Biochemist: The target is a GIY-YIG domain-containing protein, possibly just one domain of it: MNSGIAQPGKAEPQWYLYLLECQRGTYTGITNNLAKRYQAHCTGKGARYTRANPPIALLGAEPFEDRAAASRAEYQLKQQTPSQKRRWAKQWPIQLDAH

The starting binder is a nanobody, numbered sequentially along its chain: QVQLVESGGGLVQAGGSLRLSCAASGFTSSSYDSGWYRQAPGKEREFVAAIRWVDGRTYYADSVKGRFTISRDNAKNTVYLQMNSLKPEDTAVYYCAVTIWNPSRPAGVRTYWGQGTQVTVSS

Co-folded model of the target and the binder:
Amino acid sequence: MNSGIAQPGKAEPQWYLYLLECQRGTYTGITNNLAKRYQAHCTGKGARYTRANPPIALLGAEPFEDRAAASRAEYQLKQQTPSQKRRWAKQWPIQLDAH
Amino acid sequence: QVQLVESGGGLVQAGGSLRLSCAASGFTSSSYDSGWYRQAPGKEREFVAAIRWVDGRTYYADSVKGRFTISRDNAKNTVYLQMNSLKPEDTAVYYCAVTIWNPSRPAGVRTYWGQGTQVTVSS
């Protein structure tokens, strides 16, 4: 996997680590397009887990400078308990008018 | 600015019923999923019910299935939670949540939360 070339300009990250609420638990993933990925999960085209267990909300998303950083964070988050994941997500709300 | 206002909470005896409402404002014609969560003192917030915008499918936590019904009035941007056969363990602050997304923008997905409404079920 080649590291991507970061696009200079605004300080917006290209990659996200996110947590979804599903009926029977949560789903952790990474993406460079939150809205498209959320839609894919909603339509059964995202992942095997969310096809059987569709998402019902985005709980939080942490931005990262590239895919490698997001992947390392994903690995760490997936090792945490459901309570710890939910607590992490509360630190990373994506709000239109926040900040 | 998106705002969610819950109403309909209160004190009720076990076996009783309440209907919660969540009025959403500050956005137009967007895809969004709606849901209810609850948090009792000293506990983690937990999922209660959700309704998907795409197909109107509903989902319920096992602890409320058969007793609670979620519904939505798209013309009023309002989500309802009909709670029947209430039990003392249903006592909590109930929060409405709405996830809005726009696939045209990579970070164009947000979840908004209401301020919460208290539901107290006495034994």

Where do they meet?

Structural biologist: The nanobody's CDR3 loop covers the target's L34 to C42 helix, the strand at L58 and the I94 to L96 loop. CDR2 and the framework surround target I56. All structures and binding outcomes here are computational estimates, and none has been measured.

Biochemist: Would D33N+R52L+R110Y, one swap in each CDR, hurt binding?

Structural biologist: No, it's predicted to help, and this mutant becomes the running best. Binder N33 keeps the hydrogen bond to target Y38 and adds one to the I56 backbone. L52 gives up arginine's bond to the target's C42 backbone and grazes P55 and I56. Y110 loses a backbone bond too, but still lies against target I94, Q95 and L96. Less charge may suit these largely nonpolar patches.

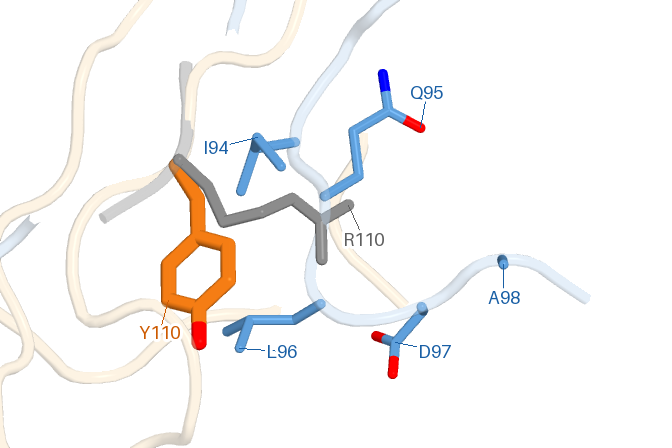
R110Y beside target I94 to A98, with the old side chain gray, the new one orange and target residues blue. Here and below, any dashes link polar atoms that lie close in one sampled model; the text follows the consensus of the predictions, so the two can differ.

Biochemist: Is Y59L+W101I+Y112N, in CDR2 and CDR3, predicted to be the better binder?

Structural biologist: Yes, predicted far better, so these swaps carry forward too. L59 still meets target Q23 and I56, I101 keeps Y38 but leaves Q39, and N112 retains the hydrogen bond to the L96 backbone. Binder N33 and L52 now press against target I56. Trimming three aromatics may allow closer seating, though no swap can be credited alone.

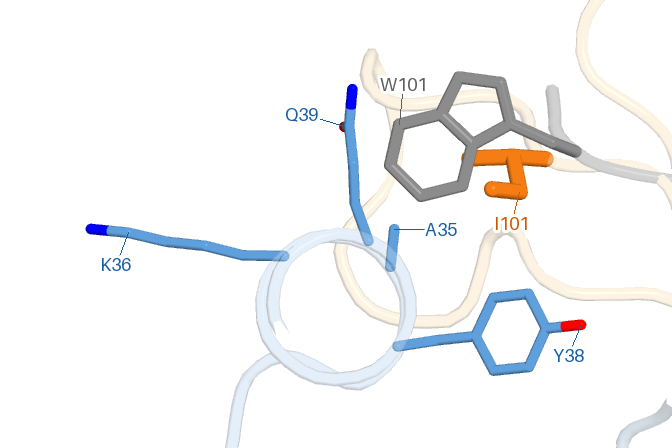
W101I near target A35, Y38 and Q39.

Biochemist: What is the expected outcome of L59H+T99Y+Y110M, in CDR2 and CDR3?

Structural biologist: Probably much weaker binding, with no reliable pose to inspect. T99 sits against target Y38 and A57, where tyrosine may not fit, and histidine is a more polar neighbor for target I56.

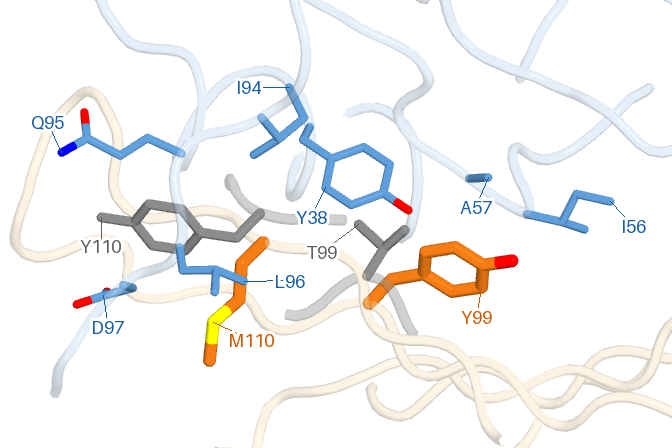
T99Y and Y110M with target Y38, A57 and I94 to D97.

Biochemist: Does N33D+L59Y+T111I, spanning the three CDRs, bind better or worse than the running best?

Structural biologist: Far worse, by prediction. D33 loses its hydrogen bonds to target Y38, P55 and I56, although Y59 keeps leucine's partners. I111 touches target I94 but lacks the hydroxyl that bonded to the L58 backbone. Those polar links probably hold the loops in place.

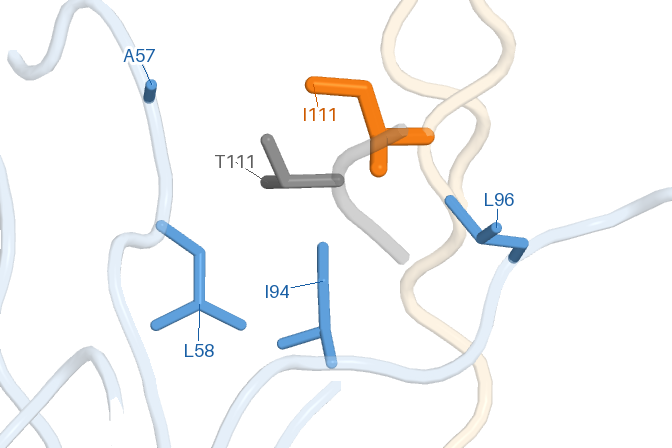
T111I among target A57, L58, I94 and L96.

Biochemist: Would A50L in CDR2 plus N102L in CDR3 hurt?

Structural biologist: Yes, it's predicted to hurt badly. L50 still touches target I56 and L102 only brushes A35, as before, but binder N33 loses its bonds to Y38 and I56. Extra bulk at 50 may wedge the surfaces apart.

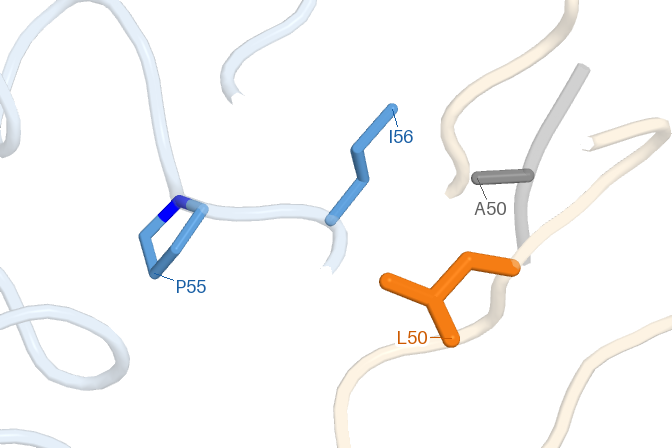
A50L beside target P55 and I56.

Biochemist: Is F27L+Y110K+T111N, in CDR1 and CDR3, the better binder?

Structural biologist: No, predicted far worse. L27 loses a faint touch on target L96, and K110 keeps only L96 of tyrosine's partners. N111 is polar yet makes no lasting contact, so threonine's shape may matter too.

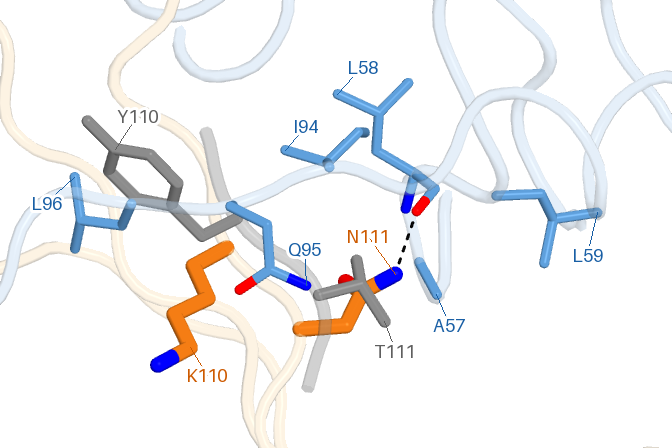
T111N and Y110K near target L58 and I94 to L96.

Biochemist: What should we expect from R57K in CDR2 with V109A+Y110H in CDR3?

Structural biologist: Probably much diminished binding. Valine fills a hydrophobic hollow formed by target L34, A35, Y38 and L58, which alanine seems too short to fill. H110 loses target Q95, and K57 loses a marginal contact with P54.

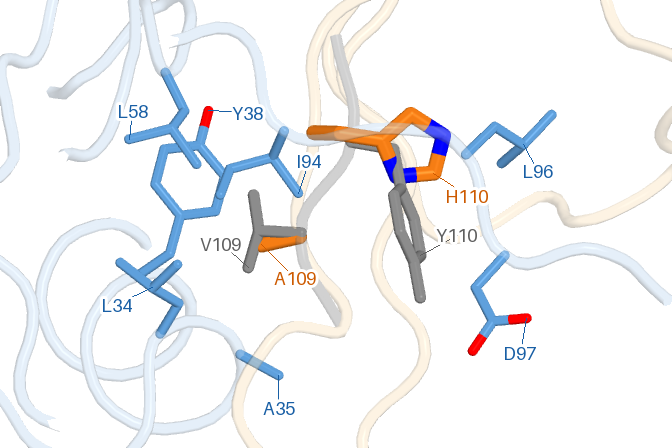
V109A and Y110H with target L34, Y38, L58, I94 and L96.

Biochemist: Does R57Q+N112L, in those same loops, leave binding better or worse?

Structural biologist: Worse, in the model. Q57 skims target P54 as arginine did. L112 touches target L96 but its side chain cannot hydrogen-bond to that backbone, and binder T111 loses its link to I94. A new salt bridge from binder R105 to target D97 apparently doesn't compensate.

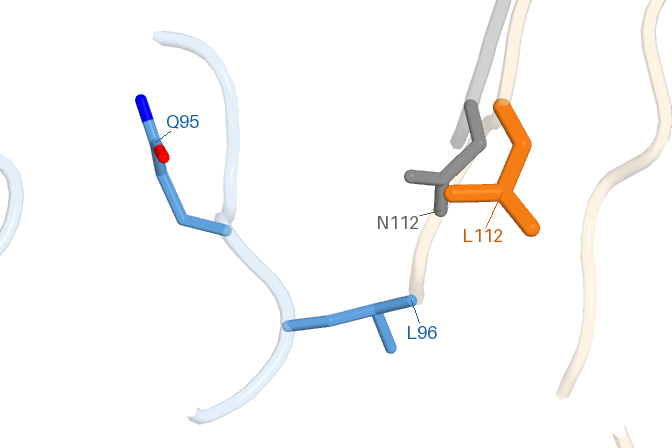
N112L beside target Q95 and L96.

Biochemist: Would L52K in CDR2 with P106S+T111S in CDR3 hurt?

Structural biologist: Yes, severely, by prediction, and no dependable pose emerges. Lysine brings charge to the contact with target I56. Serine at 111 keeps a hydroxyl but lacks threonine's methyl. P106 had backbone bonds to target L34 and A35, but the blame can't be apportioned.

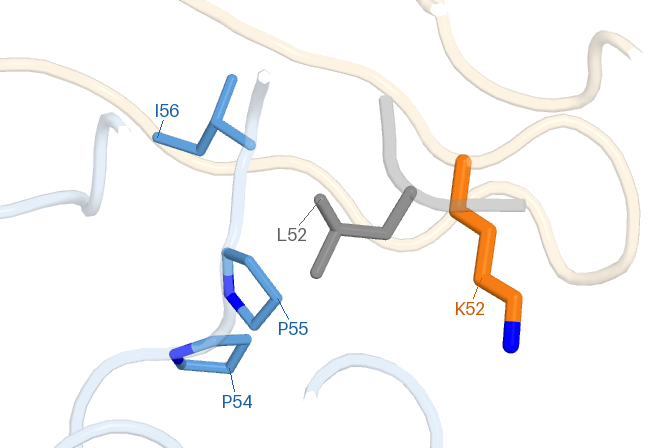
L52K laid onto the earlier design's pose, near target P54, P55 and I56.

Biochemist: Is L52V+T111I predicted to bind better?

Structural biologist: No, far worse, and the modelled pose shifts. V52 still reaches target I56. I111 trades the bonds to target L58 and I94 for backbone pairing with Q95 and D97, suggesting that threonine sets this loop's alignment.

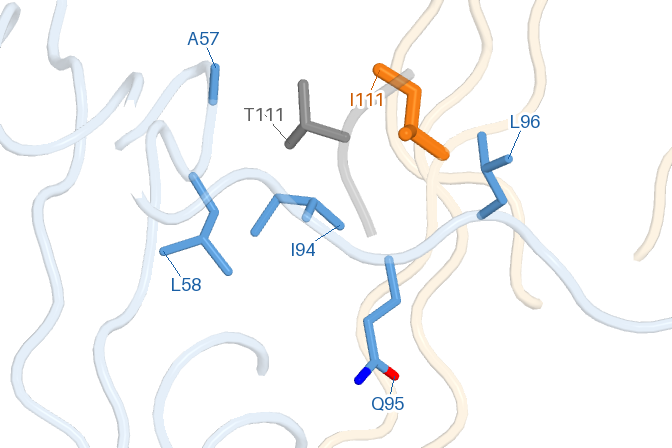
T111I with target A57, L58 and I94 to L96.

Biochemist: What is the expected outcome of F27P+L52Y+P106F, one per CDR?

Structural biologist: Probably diminished binding. P27 leaves target L96, while F106 keeps proline's contacts. Y52 moves from target I56 to C42 and bonds to the P55 backbone. Framework E44 loses its salt bridge to target R87, so the larger rings may tilt the binder.

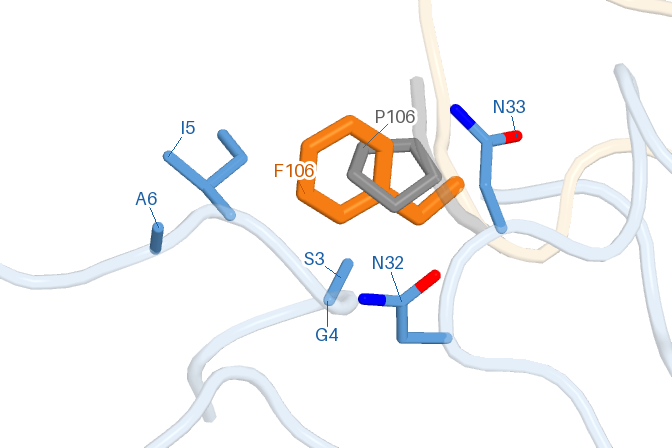
P106F near target S3 to A6, N32 and N33.

Biochemist: Better or worse with S31T in CDR1 and Y110R+N112Y in CDR3?

Structural biologist: Predicted far worse. T31 just reaches target Q39. The other swaps restore starting residues, but R110 now only grazes target I94 and D97, and Y112 loses the L96 backbone bond. That weakened grip is the likely cost.

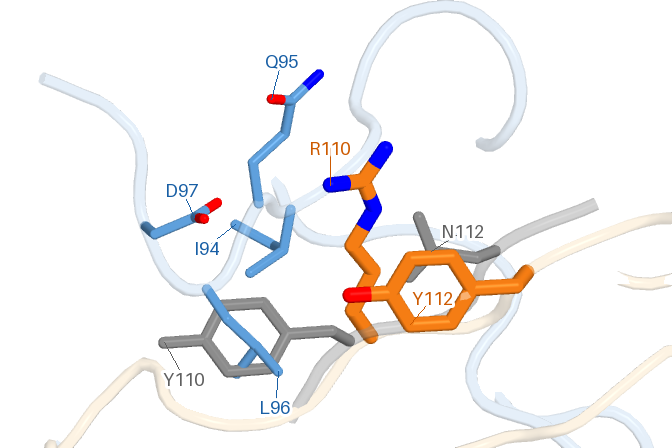
Y110R and N112Y along target I94 to D97.

Biochemist: Would I100E+V109S, both in CDR3, hurt?

Structural biologist: Yes, it's predicted to hurt greatly, leaving no credible pose. Serine is small and polar for valine's hydrophobic hollow, and glutamate puts a charge near target L96, which isoleucine lightly touched.

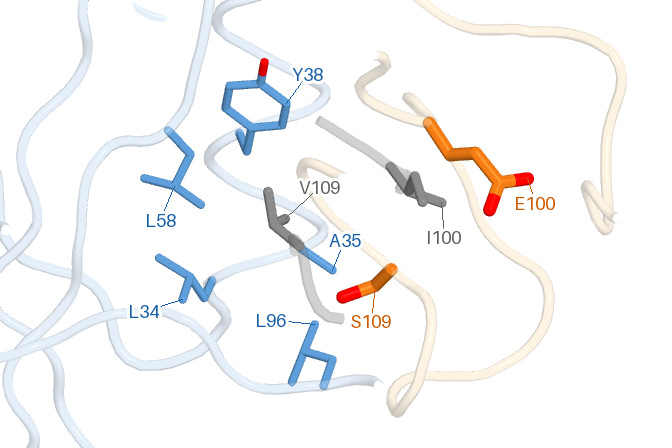
V109S and I100E with target L34, A35, Y38, L58 and L96.

Biochemist: Is L52R+N112Y, restoring starting residues in CDR2 and CDR3, the better binder?

Structural biologist: No, predicted far worse, without a trustworthy pose. The start accommodated both, so context seems to matter. This interface may depend on leucine against target I56, compact asparagine beside Q95, or both.

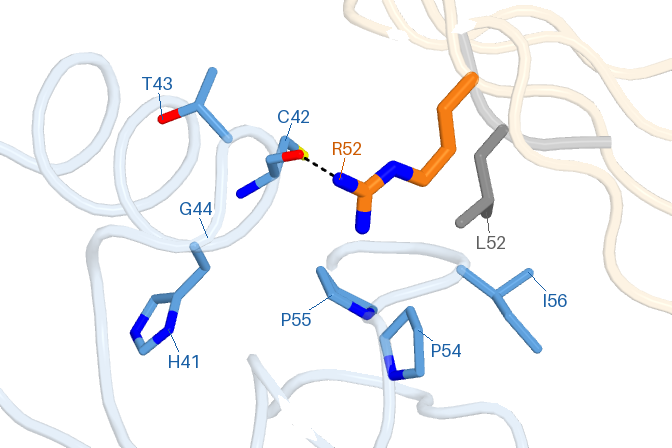
L52R near target H41 to G44 and P54 to I56.

Biochemist: What is expected of S31N in CDR1 plus P106G in CDR3?

Structural biologist: Probably improved binding, making this the running best. Neither new residue holds a steady contact, and proline's contacts with target N33, L34 and A35 disappear. However, binder I100 settles against target L96, and A107 against I94. Glycine may let CDR3 relax, though S31N could contribute.

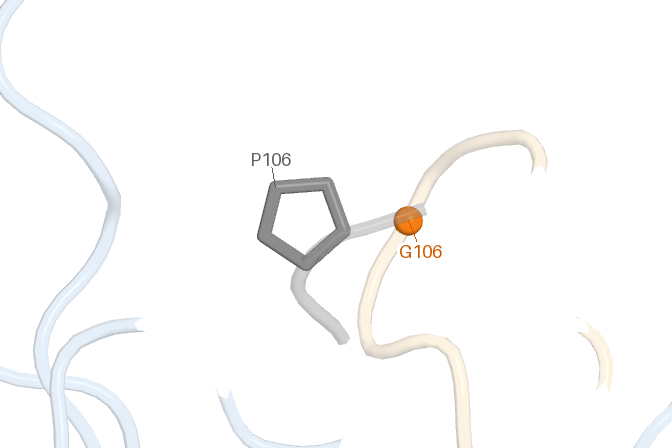
P106G with the old binder laid onto the new pose, and no target residue close enough to draw.

Biochemist: Does F27L in CDR1 with A107R+T111Y in CDR3 bind better or worse?

Structural biologist: Far worse, in the prediction, with no convincing pose. A107 nestles against target Y16 and I94, and T111 bonds to the L58 backbone. Both sites may be too tight for large residues. F27 only brushed target L96.

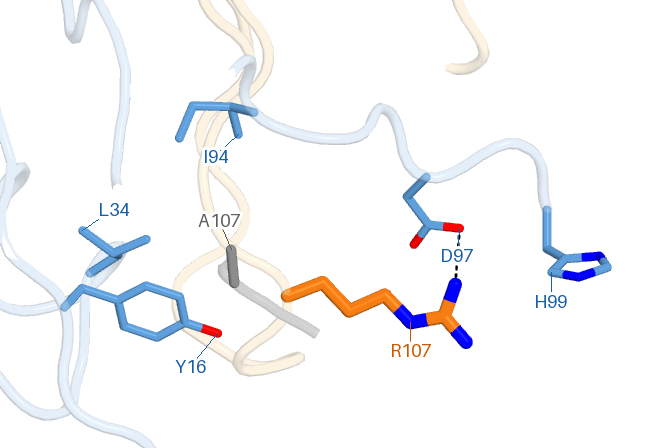
A107R near target Y16, L34, I94 and D97.

Biochemist: Would T99L+N102A+T111H, all in CDR3, hurt?

Structural biologist: Yes, it's predicted to hurt badly, and the pose is unresolved. N102 is peripheral, but both threonines hydrogen-bond to the target's L58 backbone, so replacing them plausibly removes a central anchor.

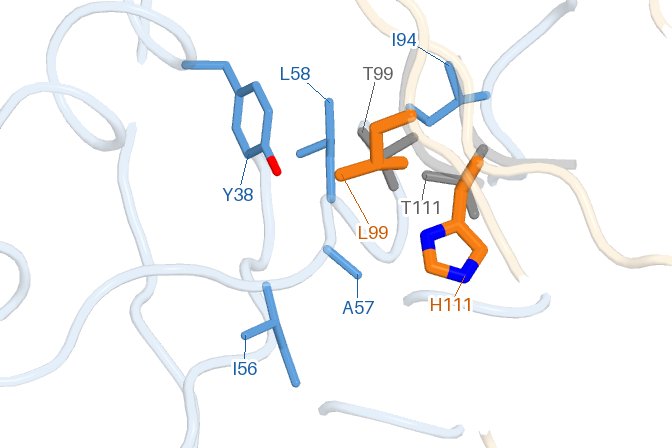
T111H and T99L around target Y38, A57, L58 and I94.

Biochemist: Is R57D in CDR2 with T99P+V109H in CDR3 the better binder?

Structural biologist: No, predicted far worse, again without a reliable pose. Proline lacks the hydroxyl for target L58, and histidine is probably too large and polar for valine's hollow. The charge reversal near target P54 is hard to judge.

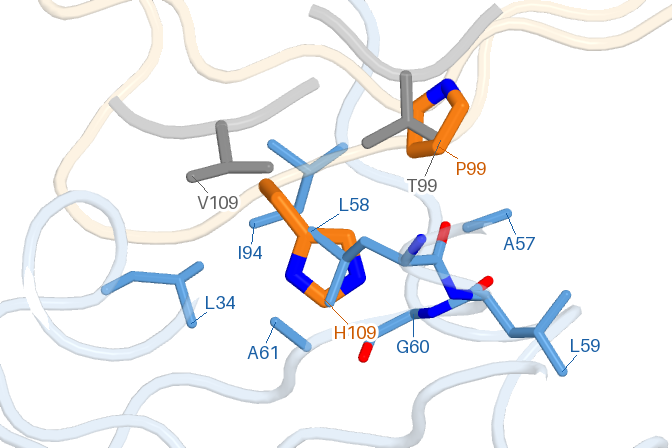
V109H and T99P laid onto the earlier design's pose, near target L34, A57, L58 and I94.

Biochemist: What is the expected outcome of G108D+Y110M in CDR3?

Structural biologist: Probably much weaker binding. Position 108 moves from skimming target A35 to touching L96, M110 loses I94, and binder N33 loses its bonds to Y38 and I56. The loop may need glycine's flexibility, tyrosine's broad ring, or both.

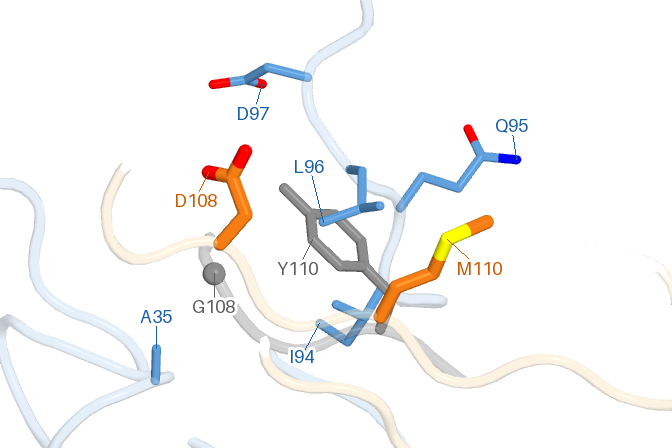
Y110M and G108D with target A35 and I94 to D97.

Biochemist: Which design is best overall?

Structural biologist: The one carrying S31N+D33N+R52L+Y59L+W101I+P106G+R110Y+Y112N. It has a confidently modelled interface and is predicted to bind far better than the start: QVQLVESGGGLVQAGGSLRLSCAASGFTSSNYNSGWYRQAPGKEREFVAAILWVDGRTLYADSVKGRFTISRDNAKNTVYLQMNSLKPEDTAVYYCAVTIINPSRGAGVYTNWGQGTQVTVSS

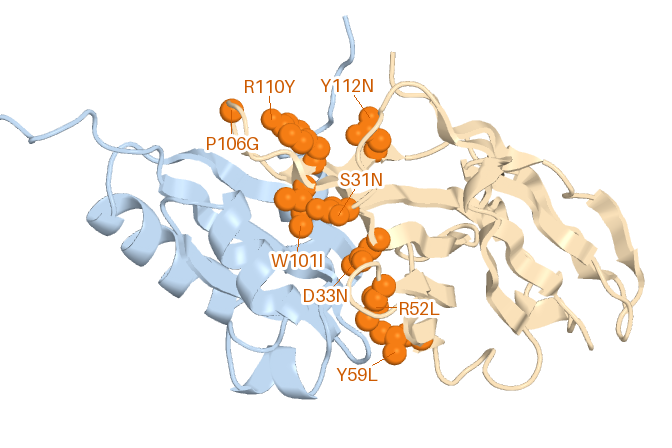
The final complex, with the target pale blue, the binder pale orange and side chains changed from the start as orange spheres.

Biochemist: So what does this target want?

Structural biologist: The predictions favor compact nonpolar residues on its hydrophobic patches: binder A50, L52 and L59 around target I56, I101 on Y38, V109 in the hollow by L34 and L58, and A107 against Y16 and I94. Binder Y110 supplies a broad ring along target I94 to L96.

They also favor small, neutral hydrogen-bonding residues: binder N33 for target Y38 and the P55 and I56 backbone, T99 and T111 for the L58 backbone, and N112 for that of L96. Framework E44 pairs with target R87, and glycine at 106 may help CDR3 settle.

They disfavor charge at 33, 52 or 110, bulk at 50 or 107, and replacing V109 or either threonine. Since the swaps always came in groups, each preference remains an inference.